# Edits to a nanobody facing a basic, partly greasy site on formamidase

## The chemical problem

Formamidase, an enzyme that hydrolyses formamide to formate and ammonia, presents the binder with a mixed surface. Lysines and arginines crowd much of the site, while leucine, valine and aromatic side chains form greasier patches between them. A binder has to answer the positive charge with acids or hydrogen-bonding groups and cover the greasy patches with side chains of fitting shape. Here the binder is a nanobody, a single antibody domain that makes contact mostly through three loops, CDR1, CDR2 and CDR3.

Nothing here was measured at the bench: the structures are computed, and each edit is judged by how a structure prediction model scores the interface. Whether any of these designs really binds is unknown.

Target sequence, formamidase (possibly one domain of it): MRSFAWFKPNQIRIPIRPFTGECGVARGLPGSFSTIPPYRTGGNIDTKYLTKGSKLYLPIECEGALFSIGDGHAAQGDGEVCGTAIETPVVVSVRLTVIRGESVSHVTSPCLLTRTEDRSSTRYYSVLGIADDMREATKQAVRQMIAYLVQNKQLTREEAYMLCSVAVDIRATQVVDMPNYTVGAFLPLNIFANVETK

Starting nanobody sequence: QVQLQESGGGLVQAGGSLRLSCAASGSNGRLYEAGWYRQAPGKQRELVAHSPDEDTTDYADSVKGRFTISRDNAKNTVYLQMNSLKPEDTAVYYCNAILRYSPLNYNDYWGQGTQVTVSS

Structure prediction before any mutation:
């Protein structure tokens, strides 16, 4: 399959699934900002799901967007609990596209199209809630998922909320980049079987 | 109603070739990502070949060099060319496709499967 990194030689090996821990666009507010916490425009988001073949959607807050990417990680647990991932140099090819209009008006925080496990048959649409409180970050993620479902899957708010309860996974995707926590809501896309969603 | 229709399966002797097709119908979405999976009796479904976007492909180790995934985005169709077939390739083959409807709106669909049988 893929390479491993030895956590403890000849005893504990960790599957490598490279991703970039940092990916973002500039904030719209004046001044300088710490690079340690993530923001609604991305940055140090440290989500292990931003892997090859993923799409990342970031709200643009200033002219020219000013995209940045880096901080290659070979492996990481959800949460990154001691602040440590296995670091690796990476070469990253990205395609940048600007999307305008009402179809993306609900995007106020980073969103992803990705897989939660390598070679999984299921794709997920994910939204990241980012706040200085885990409960608030979770609320943000759920509210944004509801907005997505209402807009794109023709559900009422009540139906979308119920769907979140039965089908959307909530994951702490990083809990160490103070002052902000990141909670991802993950919607499996294979639950919309055999129906046109438009 | 969206439907993925596989075709091209059947019985073939070892060393032979087959070409599977999978066409999406009943949909205004466009093919974004596609894959072929297979399931032999008593085994779990496994990935065979994967086209995550227009520029990349990925294959299970057991089929590298023998199988080729390709696609025709204009027809919302994905193909699997299977060469040098072995009895171990005997399985039901399933098409998986993700269709894109708008910048953030995707759905993931599965076909019903087509039987491939490779006789020794």
């Amino acid at each position: 399959m893929r390479s491993f990194a030895w956590f403890k030689p000849n005893q504990i090996r960790i599957p490598i699934r490279p991703f970039t821990g940092e990916c973002g666009v500039a904030r719209g507010l004046p001044g300088s900002f710490s690079t340690i916490p993530p923001y609604r425009t991305g940055g140090n988001i440290d989500t292990k799901y931003l892997t090859k073949g993923s799409k990342l959607y970031l709200p643009i807050e200033c002219e020219g967007a000013l995209f940045s990417i880096g901080d290659g990680h070979a492996a990481q647990g959800d949460g990154e609990v001691c602040g440590t991932a296995i670091e690796t140099p990476v070469v990253v090819s990205v395609r940048l596209t600007v999307i305008r209009g009402e179809s993306v008006s609900h995007v106020t925080s980073p969103c992803l199209l990705t897989r939660t496990e390598d070679r999984s048959s299921t794709r997920y649409y994910s939204v990241l809630g980012i706040a200085d409180d885990m409960r608030e970050a979770t609320k943000q993620a759920v509210r944004q998922m509801i907005a997505y479902l209402v807009q794109n899957k023709q559900l009422t708010r009540e139906e979308a909320y119920m769907l979140c309860s039965v089908a959307v996974d909530i994951r702490a995707t990083q809990v160490v980049d103070m002052p902000n926590y990141t909670v991802g809501a993950f919607l499996p896309l294979n639950i919309f079987a055999n129906v046109e969603t438009k | 109603q969206v439907q993925l229709q596989e075709s091209g399966g059947g019985l073939v002797q070892a060393g032979g070739s087959l070409r599977l097709s999978c066409a999406a119908s009943g949909s205004n979405g466009r093919l974004y990502e596609a894959g072929w999976y297979r399931q032999a009796p008593g085994k779990q479904r496994e990935l065979v070949a994967h086209s995550p976007d227009e520029d990349t492909t990925d294959y299970a180790d057991s089929v590298k060099g023998r199988f080729t995934i390709s696609r025709d985005n204009a027809k919302n169709t994905v193909y699997l060319q299977m060469n040098s077939l072995k009895p171990e390739d005997t399985a039901v083959y399933y098409c998986n496709a993700i269709l894109r409807y708008s910048p953030l709106n995707y759905n993931d669909y599965w076909g019903q499967g087509t039987q491939v049988t490779v006789s020794s």

Residues are numbered sequentially along each chain shown, not by an antibody scheme. In the starting model, the binder's Glu33 in CDR1 forms salt bridges with the target's Arg115 and Arg123. CDR3 supplies most of the remaining contacts: Leu104 sits against the target's Tyr57, Val104 and Tyr125, and Asn105 to Tyr109 run along Asn152, Lys153 and the stretch from Leu189 to Val195. Each trial below is compared with the parent sequence, meaning the best design so far.

## Trial 1: tyrosine in place of Asp58, valine in place of Asp108

Two acids are replaced together. Asp58, in CDR2, forms a salt bridge with the target's Arg119. Asp108, in CDR3, pairs backbone to backbone with Leu189 and packs against Leu189 and Asn190. The double edit ranks worse, so the parent sequence stays as it is. Tyr58 still lies against Arg119 but no longer offers it a negative charge, and Val108 keeps its packing while the backbone pairing disappears. Losing acids beside a basic surface is a plausible reason, though the trial cannot say which edit matters more.

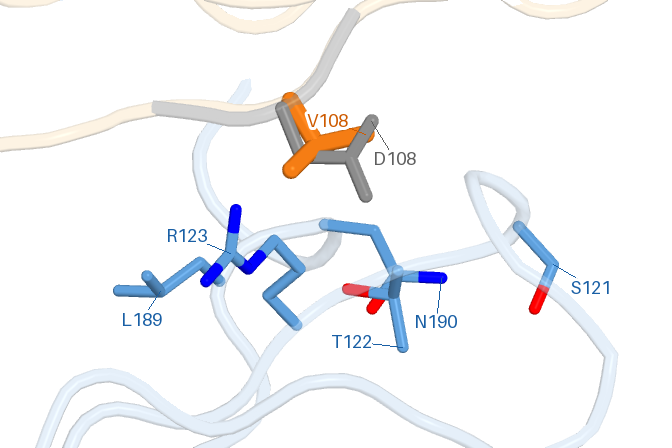
Valine in place of Asp108, near the target's Thr122, Arg123, Leu189 and Asn190; the old side chain is gray, the new one orange and the target's residues blue. Here and below, any dashes link polar atoms that lie close in one sampled model; the text counts only contacts that most of the models share.

## Trial 2: serine in place of Asn105

Asn105, in CDR3, uses its side chain to hydrogen-bond to the backbone of the target's Asn152 and to Lys153, and it also packs on Asn152. With serine here, the design is a poorer predicted binder, and the edit is dropped. Ser105 keeps the contacts with Asn152 but loses the hydrogen bond to Lys153, and the neighboring Leu104 no longer packs on Tyr125. Either loss could contribute; the contacts do not settle which.

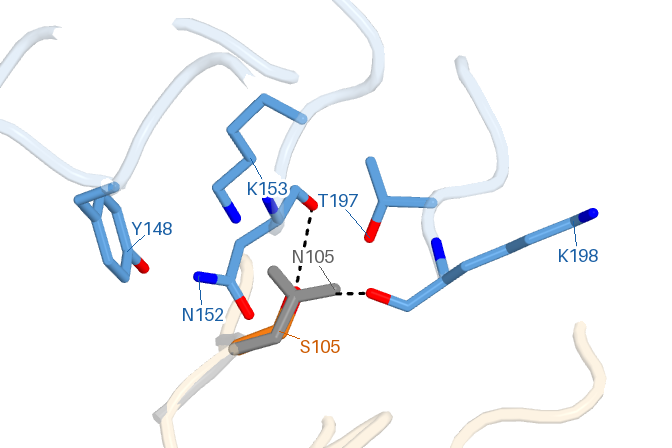
Serine in place of Asn105, near the target's Asn152 and Lys153.

## Trial 3: tyrosine in place of Asn105

The same asparagine, with the same contacts to Asn152 and Lys153, is now exchanged for a large aromatic residue. This variant ranks far worse, and Asn105 remains in the parent sequence. The model no longer places residue 105 with any confidence, so there are no new contacts to interpret. Tyrosine is much bulkier than asparagine, and a likely reason is that the space beside Asn152 does not accommodate it.

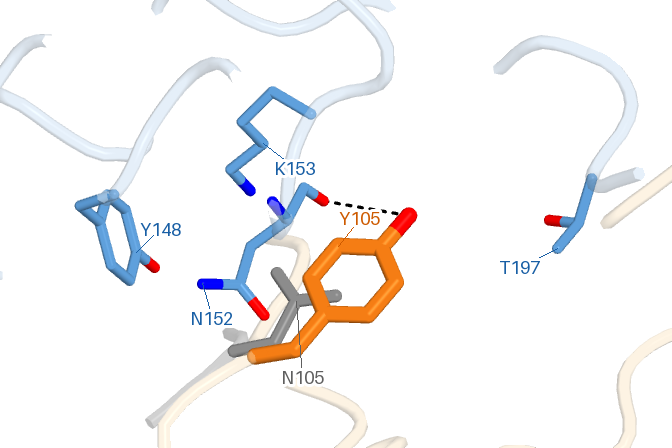
Tyrosine in place of Asn105, near the target's Tyr148, Asn152 and Lys153.

## Trial 4: glycine in place of Ser27

Ser27 lies in CDR1 and has no steady contact with the target. Replacing it with glycine leaves the ranking about the same, and the parent sequence is retained. Gly27 makes no steady contact either. The simplest inference is that a small side chain away from the interface has little to lose.

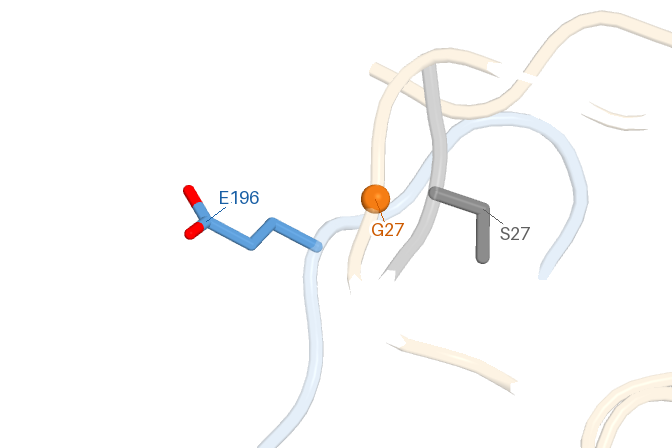
Glycine in place of Ser27, with the target's Glu196 drawn.

## Trial 5: glutamine in place of Arg100

Arg100, in CDR3, sits close to the target's Lys55, positive charge facing positive charge. Glutamine removes the binder's charge while staying polar. The prediction hardly moves, and the edit is not carried forward. Gln100 makes no steady contact of its own. Perhaps the repulsion was weak to begin with, so relieving it brings little.

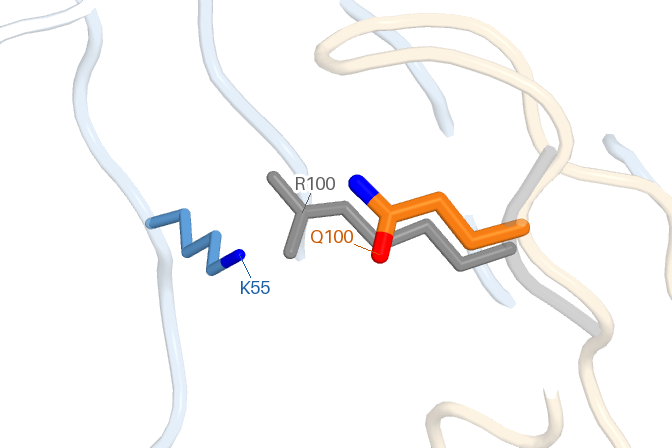
Glutamine in place of Arg100, near the target's Lys55.

## Trial 6: tryptophan in place of Pro103

Pro103, near the tip of CDR3, hydrogen-bonds through its backbone to the target's Tyr57 and packs on Ile99. Tryptophan ranks worse here, and proline stays. Trp103 keeps both contacts and adds packing on Thr97, so the contact list alone does not explain the decline. One possibility is that so large a ring system fits the loop poorly.

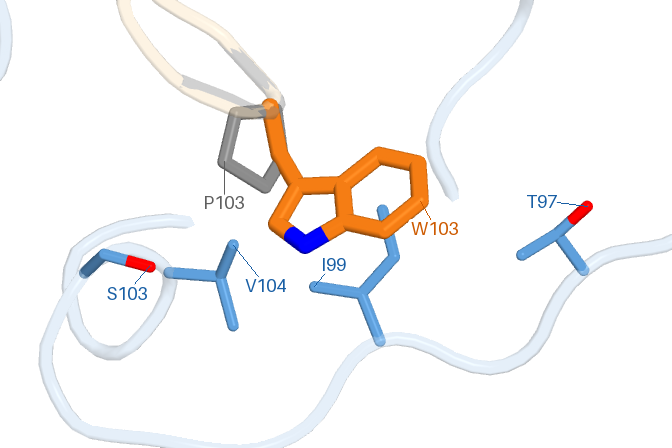
Tryptophan in place of Pro103, near the target's Thr97, Ile99, Ser103 and Val104.

## Trial 7: glycine in place of Pro103

The same proline, with its backbone hydrogen bond to Tyr57 and its packing on Ile99, now gives way to the smallest residue. This is a better predicted binder, and Gly103 enters the parent sequence. Gly103 itself has only slight contact with Ser103 and Val104 of the target, so the gain seems to arise elsewhere. Glu33 now bridges to Lys55 instead of Arg115 while keeping Arg123, Asp53 forms a salt bridge with Arg95, and the backbone of Pro52 hydrogen-bonds to Lys55. Tyr106 loses its hydrogen bond to Lys55. Dropping proline's rigid ring may let the loop settle differently.

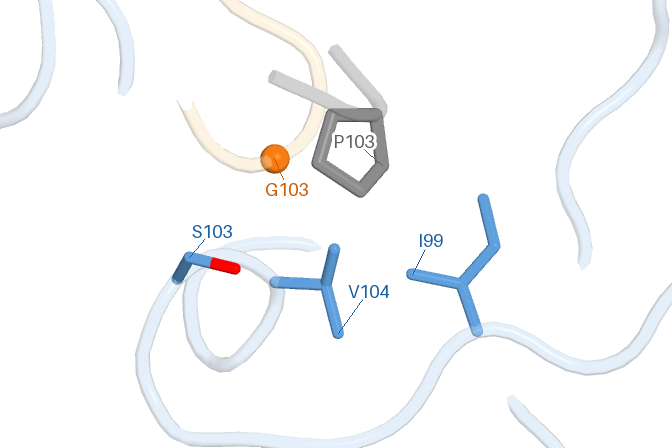
Glycine in place of Pro103, near the target's Ile99, Ser103 and Val104.

## Trial 8: aspartate in place of Glu33

Glu33, in CDR1, now forms salt bridges with the target's Lys55 and Arg123. Aspartate carries the same charge on a shorter side chain. The edit ranks better and is kept. Asp33 holds both salt bridges, and contacts appear around it: the backbone of Val2 hydrogen-bonds to Asn194, Tyr37 packs on Thr116, and Gln44 hydrogen-bonds to Arg119. A shorter acid may suit the spacing between the two basic residues.

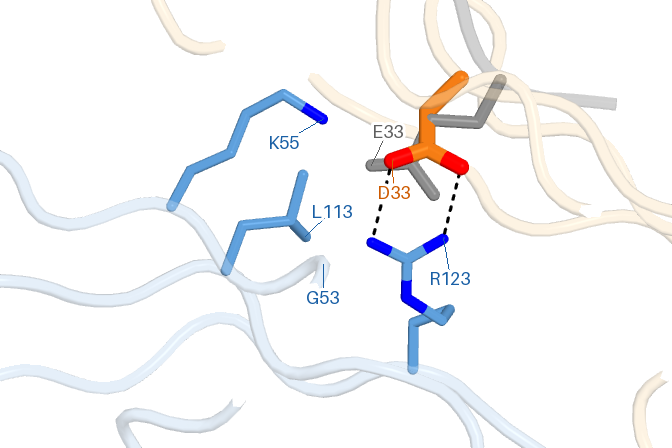
Aspartate in place of Glu33, near the target's Lys55, Leu113 and Arg123.

## Trial 9: asparagine in place of Thr56, tyrosine in place of Leu104

Thr56, in CDR2, hydrogen-bonds to the target's Arg95. Leu104, in CDR3, packs among Tyr57, Val104, His106 and Tyr125, and its backbone hydrogen-bonds to Tyr148. Changed together, they give a poorer predicted binder, and both original residues stay. Asn56 has only slight contact with Arg95. Tyr104 shifts to Ile99, Ser103 and Val104, adding a backbone hydrogen bond to Asn152 but leaving Tyr57, His106 and Tyr125. Tyrosine's size and polar hydroxyl may suit this greasy spot less well than leucine, but the share of each edit is unknown.

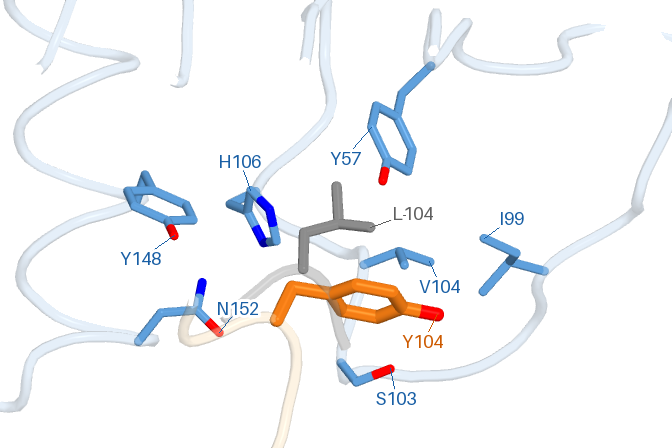
Tyrosine in place of Leu104, near the target's Tyr57, Val104, His106 and Tyr148.

## Trial 10: glutamate in place of Tyr32

Tyr32, in CDR1, packs on the target's Lys55. Glutamate offers that lysine a charge instead of a ring. The result is about the same, and Tyr32 is retained. Glu32 does form a salt bridge with Lys55, but Asp33 loses its own. With two neighboring acids and one lysine, the new charge pair may simply replace the old one.

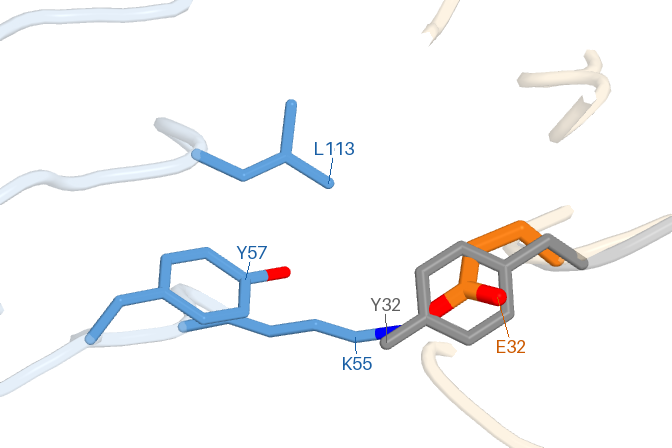
Glutamate in place of Tyr32, near the target's Lys55, Tyr57 and Leu113.

## Trial 11: alanine in place of Asn105

Asn105 still hydrogen-bonds through its side chain to the backbone of Asn152 and to Lys153, and packs on Asn152. Alanine removes the polar group altogether, yet the variant ranks about level with the parent sequence, which does not change. Ala105 packs on Asn152 and hydrogen-bonds to it through its backbone, while His50 gains a hydrogen bond to Arg115. These contacts may offset the lost ones, so the side chain's hydrogen bonds look less essential here than they first appear.

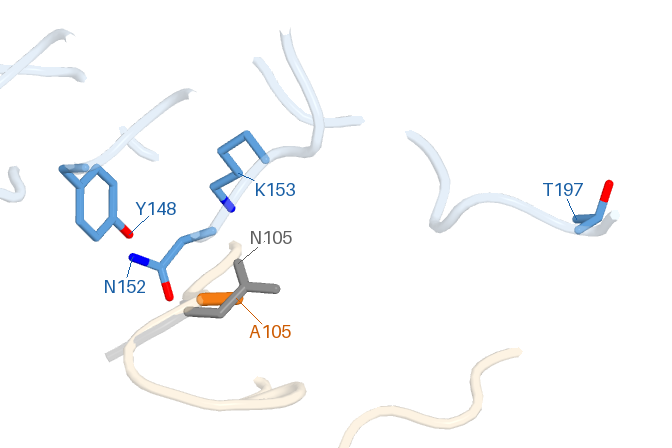
Alanine in place of Asn105, near the target's Tyr148, Asn152 and Lys153.

## Trial 12: asparagine in place of Asp53, tyrosine in place of Ser102

Asp53, in CDR2, forms a salt bridge with the target's Arg95. Ser102, in CDR3, only grazes Asn152. The paired edit ranks far worse and is discarded. Neither new residue is placed confidently, so no contacts can be read. Asparagine gives up the charge that faces Arg95, and tyrosine brings bulk to a tight loop; either could be responsible, and nothing here separates them.

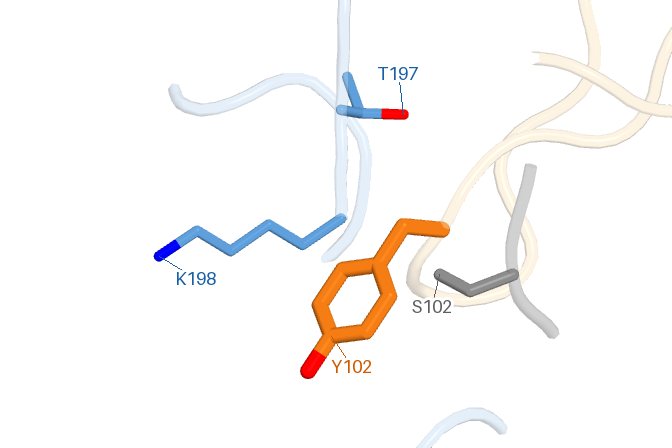
Tyrosine in place of Ser102, laid onto the earlier design's pose, near the target's Thr197 and Lys198.

## Trial 13: glutamate in place of His50

His50, in CDR2, packs on the target's Gly53 and Arg115. Glutamate introduces an acid facing that arginine. No clear change in ranking follows, and His50 stays. Glu50 gains a salt bridge with Arg115, but Asp58 loses its own with the same residue, and Gln44 lets go of Arg119. As far as the contacts show, one charge pair is traded for another.

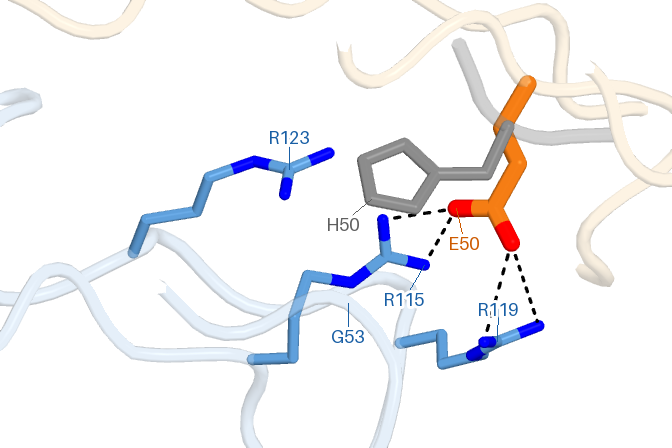
Glutamate in place of His50, near the target's Gly53, Arg115 and Arg119.

## Trial 14: alanine in place of Ile98, phenylalanine in place of Tyr106

Both residues belong to CDR3. Ile98 packs on the target's Arg123. Tyr106 hydrogen-bonds to Tyr57, packs on Tyr57, Leu113 and Tyr125, and hydrogen-bonds through its backbone to Lys153. The pair ranks better, and both edits join the parent sequence. Ala98 still touches Arg123. Phe106 keeps Leu113 and Tyr125, and its backbone now reaches Tyr148 as well as Lys153. Phenylalanine's purely greasy ring may suit this patch, but the gain belongs to the pair, since neither edit is tested alone.

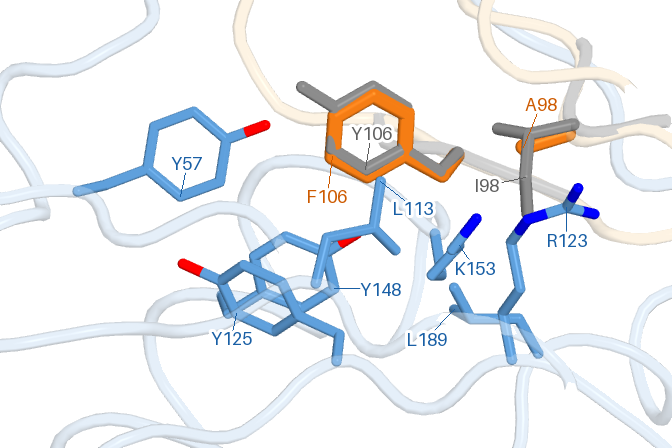
Alanine in place of Ile98 and phenylalanine in place of Tyr106, near the target's Leu113, Arg123, Tyr125 and Tyr148.

## Trial 15: glutamine in place of Phe106

Phe106 packs on the target's Leu113 and Tyr125, with backbone hydrogen bonds to Tyr148 and Lys153. Glutamine swaps the ring for a polar amide. The variant ranks far worse, and Phe106 stays. Residue 106 loses its confident placement, leaving no contacts to compare. The likely reason is that a polar, non-aromatic chain cannot replace the ring against Leu113 and Tyr125.

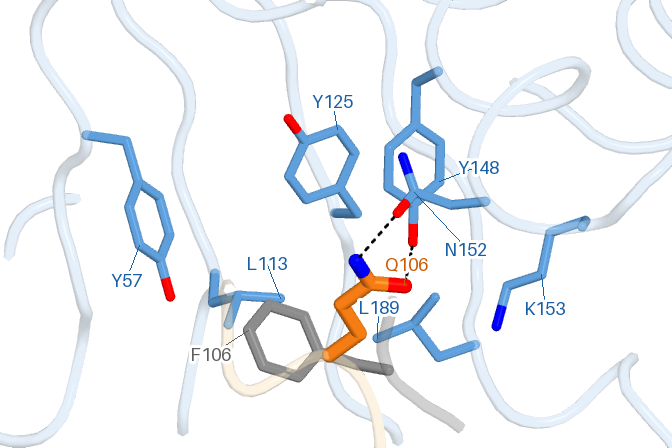
Glutamine in place of Phe106, near the target's Leu113, Tyr125, Tyr148 and Lys153.

## Trial 16: arginine in place of Gly103

Gly103 makes only slight contact with the target's Ser103 and Val104. Arginine adds length and positive charge, and the ranking stays about the same, so glycine is kept. Arg103 packs on Ile99 and Val104, but Leu104 gives up His106 and Tyr125, and Phe106 also loses Tyr125. New packing at the tip may be offset by looser packing next to it.

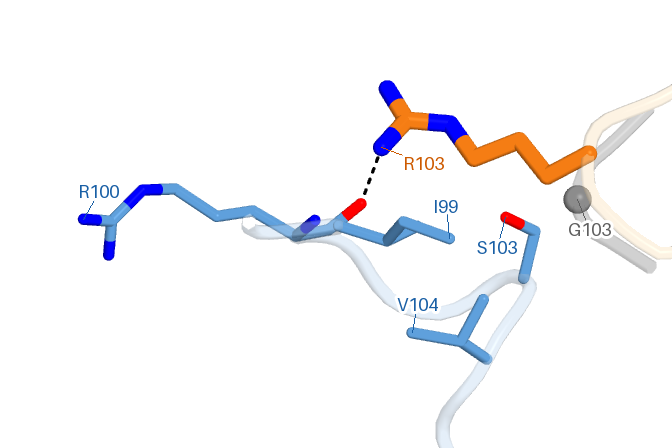
Arginine in place of Gly103, near the target's Ile99, Ser103 and Val104.

## The final design

The best design is the parent sequence as trial 14 leaves it, with Asp33, Ala98, Gly103 and Phe106. It ranks far better than the starting nanobody, and its interface is modelled with confidence.

Final nanobody sequence: QVQLQESGGGLVQAGGSLRLSCAASGSNGRLYDAGWYRQAPGKQRELVAHSPDEDTTDYADSVKGRFTISRDNAKNTVYLQMNSLKPEDTAVYYCNAALRYSGLNFNDYWGQGTQVTVSS

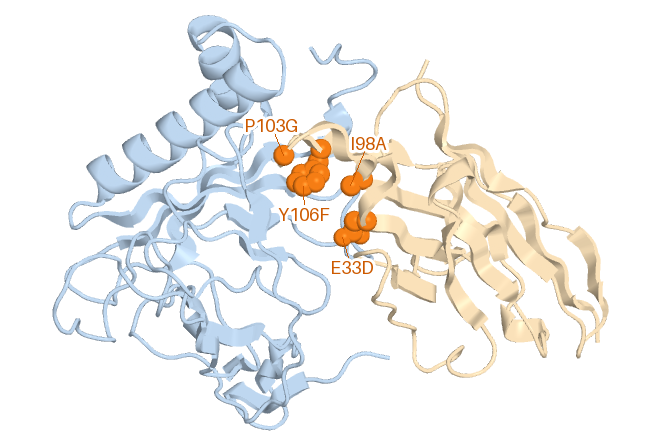
The whole final complex, with the target in pale blue, the binder in pale orange and the side chains that differ from the start as orange spheres.

## What this target wants from a binder

The predictions favor a compact acid at position 33, where aspartate reaches both Lys55 and Arg123 of the target and ranks above glutamate. Nearby acids also belong to the modelled interface: Asp53 faces Arg95, Asp58 faces Lys52 and Arg115, and Asp108 faces Arg123. Edits removing these three rank worse, but always alongside a second change, so their individual worth is unproven. More acid is not automatically better, since glutamate at 32 or 50 gains one salt bridge while another is lost.

The greasy patch calls for a ring at position 106. Phenylalanine serves well in the final model and glutamine fails badly there, while any advantage over tyrosine is seen only together with Ala98. Leucine at 104 appears to suit the pocket lined by Tyr57, His106 and Tyr125; tyrosine does worse, though in a paired edit.

Position 105 favors a modest side chain. Asparagine and alanine rank alike in a later parent sequence, serine is worse in the starting one, and tyrosine is the change to avoid. At 103, glycine improves on proline and tryptophan does not; arginine is tolerated but adds nothing clear. Positions 27 and 100 seem to matter little, judging by the one replacement tried at each.